# Tuning a minibinder against a Lentisphaerota cytidylyltransferase

The surface this binder covered on 3-deoxy-manno-octulosonate cytidylyltransferase from Lentisphaerota was largely made of loops, with prolines, aromatic rings and exposed backbone, bordered by helices carrying acidic side chains. The binder was a helical miniprotein of 93 residues. All structures and effects on binding described here were computed, not measured.

Target sequence: MNKKKETVAVIIPSRYASTRFPAKALAPLCGRPMVQHVVEKATASQADLVLVATDHELIRDAVESFGGRAVMTAVDHPSGTDRIAEAVRRSGEDIDIIINVQGDEPLIPTSVIDELIDIMKSDPTLEMATVAVPGNRETMTENNVKVVFGADKFALYFSRSMIPFCRAGGVPAQVYLHWGIYAYRRSALEKFVKLPPGVLENCEKLEQLRALENGIRIYVHVSDLESIGVDTPADLERAERKLREMMENGN

Starting binder: MSREELKARLRGVLGEMMALIEARHREGKISEELYREAIEVLRRAEEEGGSNYRYYMDLMKVFVELERENPEFMRVMRPYFKELLRLMFELSR

In the starting model, the binder's third helix laid Y56, M57, M60 and V64 across the target's Y16 to P28 stretch, while binder E67 reached target Y16 and H56. On the fourth helix, R78 and K82 paired with target E57 and D61, and F89 rested on the target loop around G31. Each variant was built on the best design so far, called the parent sequence.

## 1. M74H + S92T

Assuming the binder acquired M74H + S92T, the complex was predicted to be far more stable. Near the end of helix 4, serine 92 had only grazed target G31. Threonine hydrogen-bonded to that glycine's backbone, and its own backbone bonded to target G31 and R244. Histidine 74 brushed target H56, where methionine had no lasting contact, and binder Y53 gained a hydrogen bond to target E240.

Glycine leaves its backbone accessible, so a better anchored helix end is a plausible explanation, although neither mutation was tested alone. Both were carried forward.

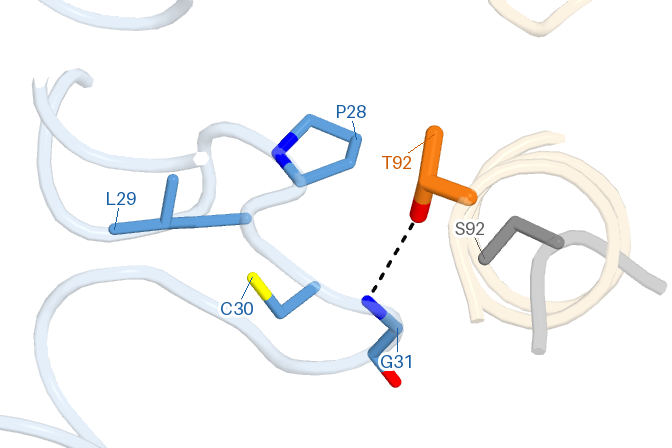
S92T beside target P28, L29, C30 and G31, with the old side chain in gray, the new one in orange and target residues in blue. Here and below, any dashes link polar atoms that lie close in one sampled model; the text goes by what most predictions agree on, which may be fewer bonds.

## 2. Y56G + K61Y + F89M

Against the target, Y56G + K61Y + F89M made for a far worse predicted binder. In the parent sequence, Y56 lay against target F21, L26, A27 and P28, K61 against target P22, and F89 against target P28 and G31 to P33. The variant could not be placed reliably, so its contacts are unknown. Glycine removes the whole ring and tends to loosen helices, making it a natural suspect among the three.

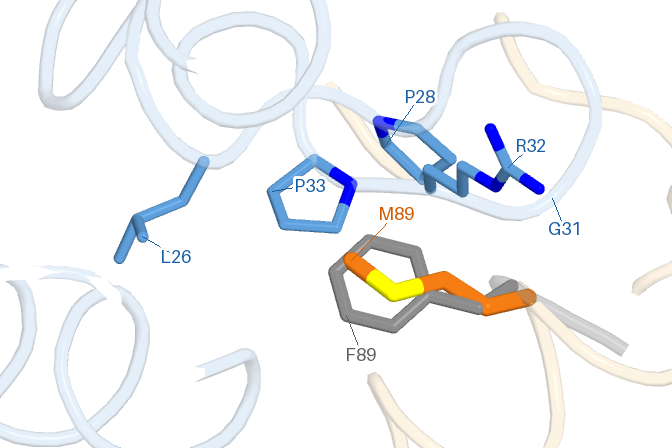
F89M with target L26, P28, G31, R32 and P33.

## 3. K82M

Relative to the parent sequence, K82M made the modelled interaction much weaker. The helix 4 lysine had leaned on target L58 and formed a salt bridge with target D61. Methionine touched both, plus target A62, but had no charge to offer the aspartate. Binder Y53 also lost its hold on target E240. Nonpolar contact apparently could not replace the charge pair, and K82 stayed.

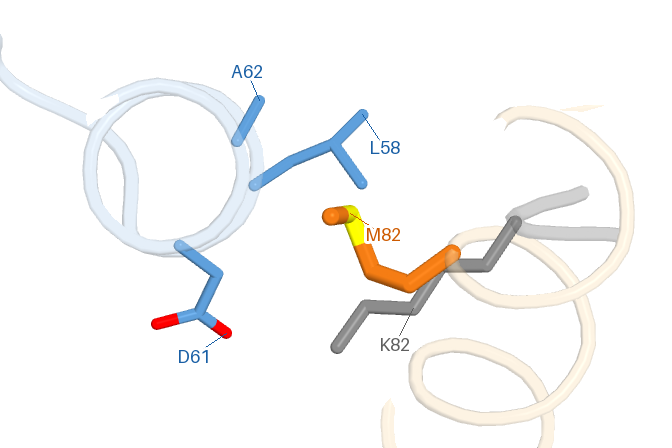
K82M with target L58, D61 and A62.

## 4. R54K + L85F + R93Q

Once R54K + L85F + R93Q was introduced, the design was expected to bind more weakly. Phenylalanine 85 reached target L26 better than leucine had. However, lysine 54 only skimmed target P233, where arginine had packed, and the terminal residue 93 lost its backbone hydrogen bond to target R244. The losses may have outweighed the gain, and the set was dropped.

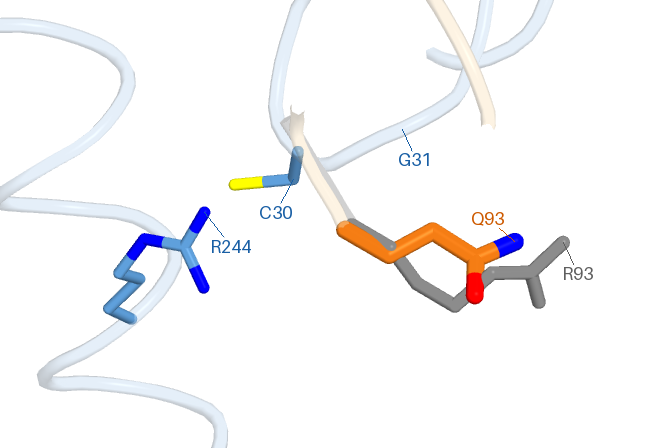
R93Q near target C30, G31 and R244.

## 5. N52A

With N52A, the binder was predicted to hold the target more firmly. The helix 3 asparagine had made no consistent contact, whereas alanine settled against target P28. Neighboring Y53 moved its hydrogen bond from target E240 to E237 and left P28. Alanine favors helices and suits a nonpolar proline ring, and either property could have helped. N52A joined the parent sequence.

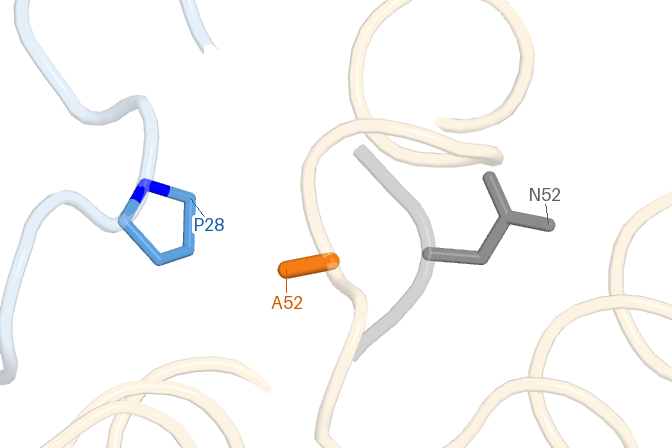
N52A beside target P28.

## 6. R78K + F81I + R93A

Upon R78K + F81I + R93A, the complex was predicted to form more readily. Arginine 78 had formed a salt bridge with target E57. Lysine still lay against E57 but paired with target D61, while binder H74 gained a hydrogen bond to E57. Isoleucine 81 made less contact with target L58 than phenylalanine had, and position 93 remained peripheral.

The rearranged polar network may explain the gain, though contacts were lost elsewhere, including that between binder A52 and target P28. All three mutations were carried forward.

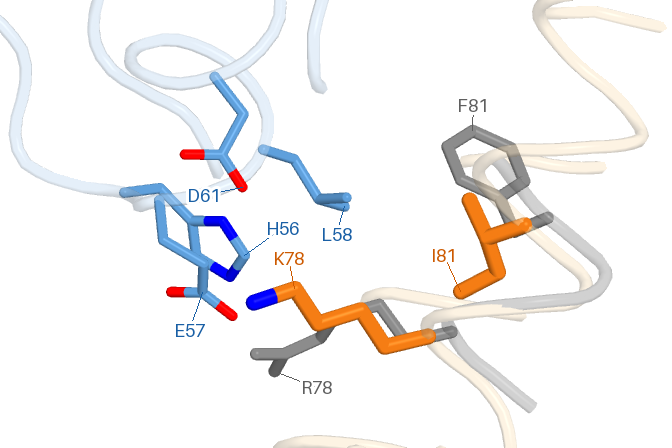
R78K and F81I with target H56, E57, L58 and D61.

## 7. Y56M + V64I + A93V

If the binder took on Y56M + V64I + A93V, the complex was expected to be far less stable. Tyrosine 56 had nestled among target F21, A23, L26, A27 and P28, valine 64 had met target Y16 and A17, and alanine 93 had sat at the margin. No dependable bound arrangement emerged. Flexible methionine may be a poor substitute for a flat ring, but the extra bulk at 64 could also have mattered.

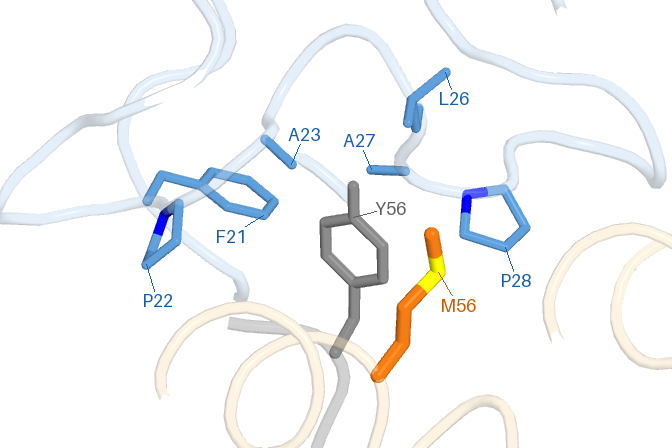
Y56M among target F21, P22, A23, L26, A27 and P28.

## 8. R11K + R86K

R11K + R86K made for an essentially unchanged binder in the prediction. Neither position, on helices 1 and 4 respectively, kept up contact with the target before or after, and both mutations preserved the positive charge. The parent sequence kept its arginines.

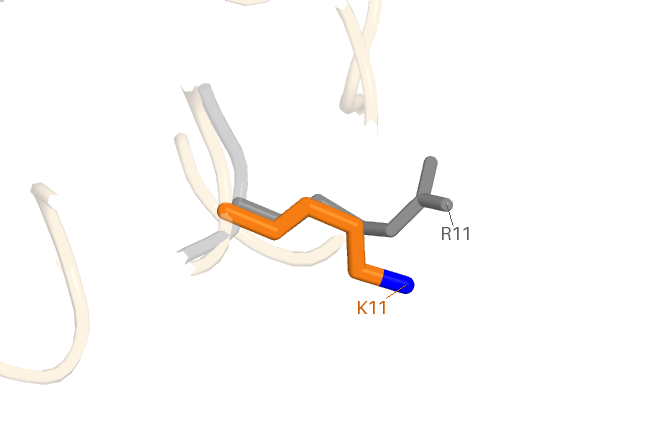
R11K, with no target residue close enough to draw.

## 9. M60V + V64I + E67M

Compared with the parent sequence, M60V + V64I + E67M made the computed interaction far weaker. These positions ran along one face of helix 3: M60 had covered target Y16, P22 and A23, V64 had met target Y16 and A17, and E67 had hydrogen-bonded to target H56. The variant had no trustworthy placement. Shorter reach at 60, crowding at 64 and the missing carboxylate at 67 are all possible causes.

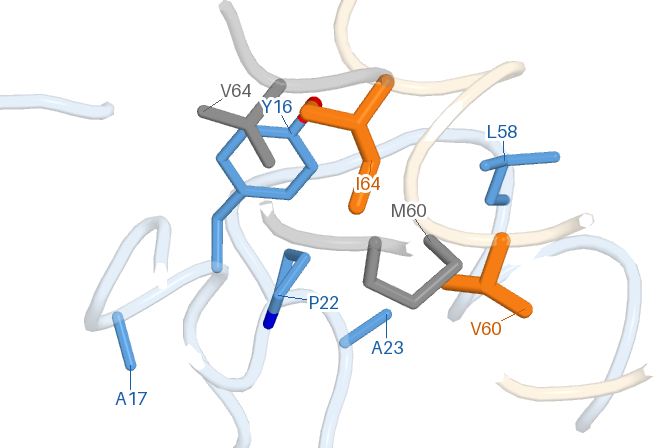
V64I and M60V with target Y16, A17, P22, A23 and L58.

## 10. F63Y + V64T + K78R

Once F63Y + V64T + K78R was in place, the design became a much weaker predicted binder. Position 63 only brushed target Y16 with either ring. Threonine 64 hydrogen-bonded to Y16 and traded contact with target A17 for P22, while arginine 78 returned its salt bridge from target D61 to E57. Binder Y56 lost its packing against target A23 and its bond to the A27 backbone. The new hydrogen bond seemingly did not make up for these disturbances.

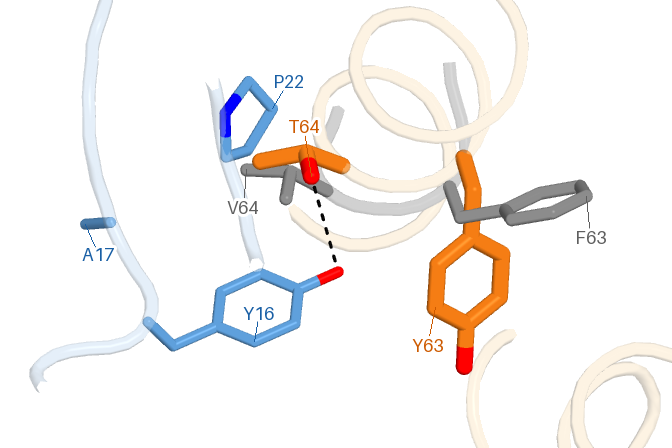
V64T and F63Y with target Y16, A17 and P22.

## 11. E67D

With E67D, the modelled binder held the target less firmly. Glutamate had both rested against target H56 and hydrogen-bonded to it, while aspartate made no persistent contact. Aspartate has the same charge but is one carbon shorter, which suggests that reach mattered here. E67 was retained.

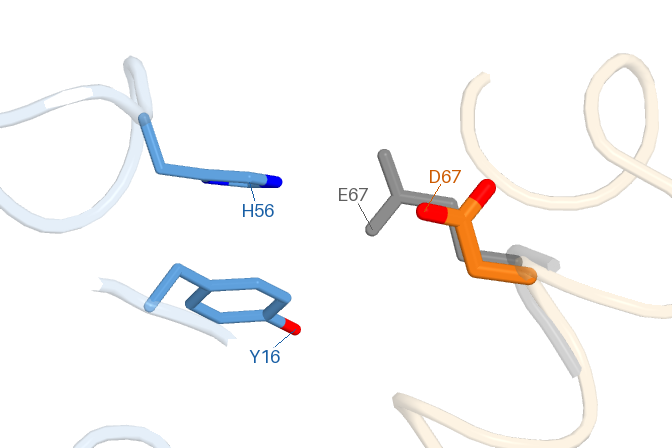
E67D near target Y16 and H56.

## 12. Y56F

Upon Y56F, the complex was expected to form about as readily as before. Phenylalanine kept the packing against target F21, A23, L26, A27 and P28 but gave up tyrosine's hydrogen bonds to the A23 and A27 backbone. The ring therefore seemed more important than the hydroxyl, perhaps because those bonds only repaid the cost of taking it out of water. The parent sequence kept tyrosine.

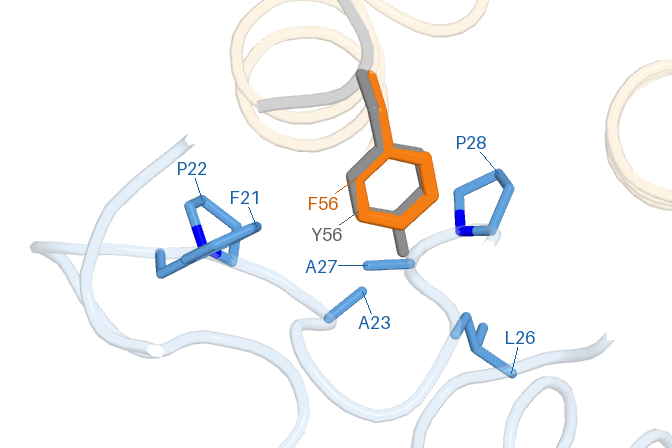
Y56F among target F21, P22, A23, L26, A27 and P28.

## 13. F89W

Assuming the binder acquired F89W, the predicted complex was about as stable as before. Tryptophan kept contact with target P28, R32 and P33, left G31, reached L26 and A62, and hydrogen-bonded to the L26 backbone. Meanwhile, binder H74 lost its bond to target E57, and binder M88 came away from target P28. The larger ring fitted, but gains and losses may have cancelled, and it was not adopted.

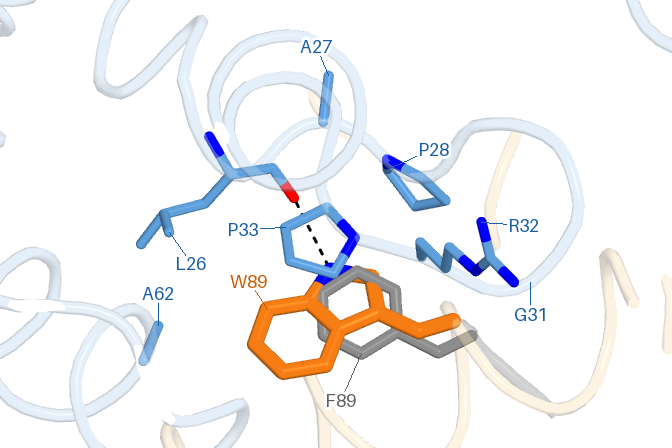
F89W with target L26, A27, P28, G31, R32, P33 and A62.

## 14. E67Q + A93Y

Against the target, E67Q + A93Y gave a far worse computed binder. Glutamine 67 still hydrogen-bonded to target H56 but no longer packed against it, and tyrosine 93 pressed on target G31, which alanine had only skimmed. The links from binder H74 to target E57 and from binder K78 to target D61 disappeared. Either the lost charge or the bulky terminus could have unsettled the interface.

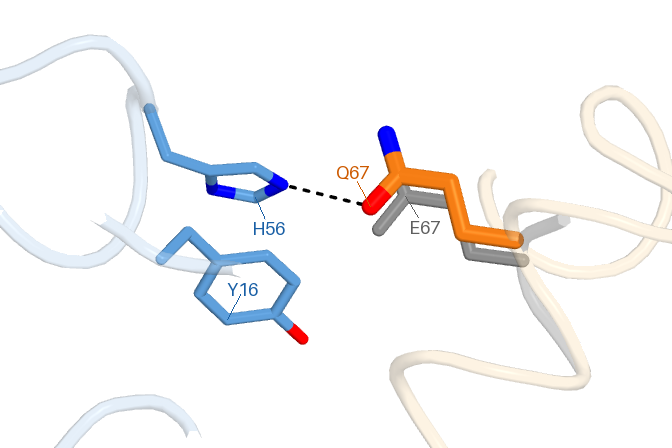
E67Q near target Y16 and H56.

## 15. M57Y + E67I + A93T

Relative to the parent sequence, M57Y + E67I + A93T made the predicted interaction far weaker. Methionine 57 had bridged target F21 and P233, glutamate 67 had engaged target H56, and alanine 93 had made only glancing contacts. The new complex was too uncertain to interpret. A rigid tyrosine might not fit where methionine did, and isoleucine's side chain cannot hydrogen-bond to histidine.

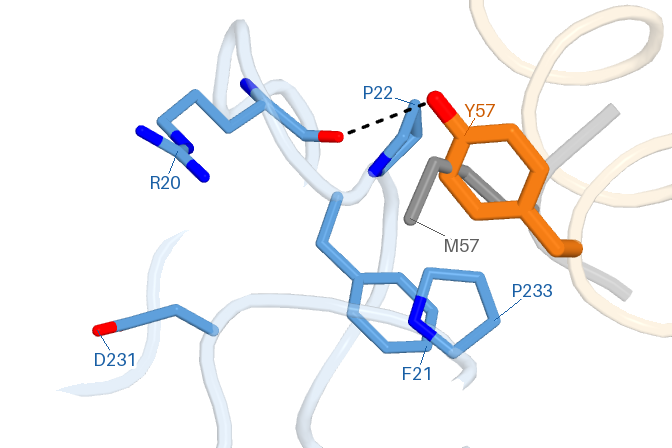
M57Y with target R20, F21, P22, D231 and P233.

## 16. M60A + T92I + A93Q

Once M60A + T92I + A93Q was introduced, the binder was expected to be much weaker, and it found no convincing position on the target. Alanine removed most of the side chain that had covered target Y16, P22 and A23. Isoleucine removed the threonine hydroxyl beside target G31, and glutamine enlarged the lightly engaged terminus. Two separate anchors may thus have been damaged at once.

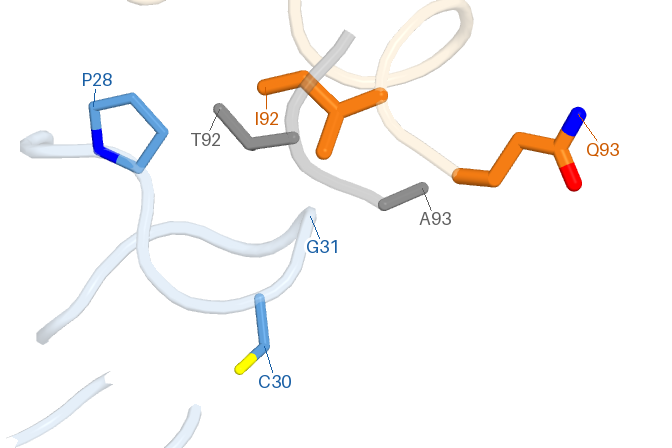
T92I and A93Q near target P28, C30 and G31.

## 17. E67D + M88I

With E67D + M88I, the binder was predicted to hold the target less firmly. Isoleucine 88 lay against target P28, as methionine had. This time aspartate 67 did hydrogen-bond to target H56, though without glutamate's packing. Binder H74 switched its bond from target E57 to Y16, and binder K78 lost its salt bridge to target D61. The result was consistent with that of E67D alone, and the pair was discarded.

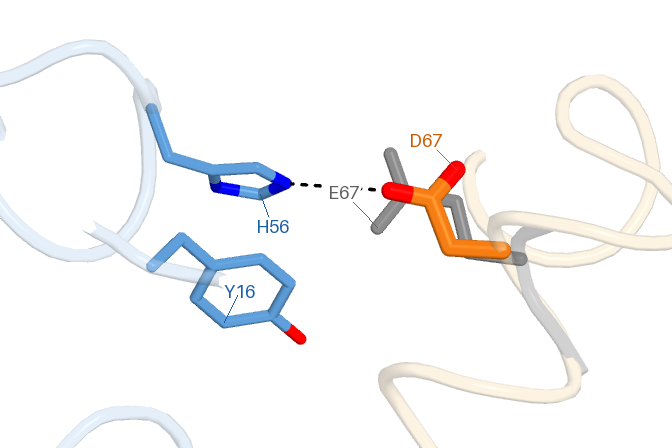
E67D with target Y16 and H56.

## What this target wants from a binder

The best design was variant 6, which carried N52A + M74H + R78K + F81I + S92T + R93A. It was predicted to bind far better than the start, with a confidently modelled interface.

Final binder: MSREELKARLRGVLGEMMALIEARHREGKISEELYREAIEVLRRAEEEGGSAYRYYMDLMKVFVELERENPEFHRVMKPYIKELLRLMFELTA

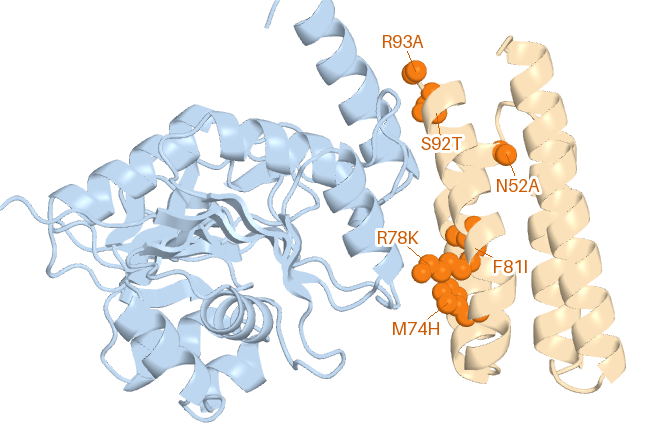
The final complex, with the target in pale blue, the binder in pale orange and side chains that differ from the start as orange spheres.

On binder helix 3, the predictions favored a nonpolar face over the target's Y16 to P28 stretch: alanine at 52 and an aromatic ring, tyrosine or phenylalanine, at 56. M57, M60 and V64 completed that face and appeared worth keeping, although they were only changed in combinations. At 67, glutamate was favored opposite target H56, and every variant that replaced it fared worse.

On helix 4, the predictions favored lysine at 82 facing target D61, with H74 and K78 meeting the same acidic patch in the best design. Phenylalanine and tryptophan served about equally at 89, and threonine at 92 tied the helix end to the backbone of target G31.

The predictions argued against neutralizing binder K82 or shortening E67, and against combinations that stripped the ring from 56 or shrank M60. Extra contacts alone were a poor guide, since several variants gained one locally while losing others across the interface.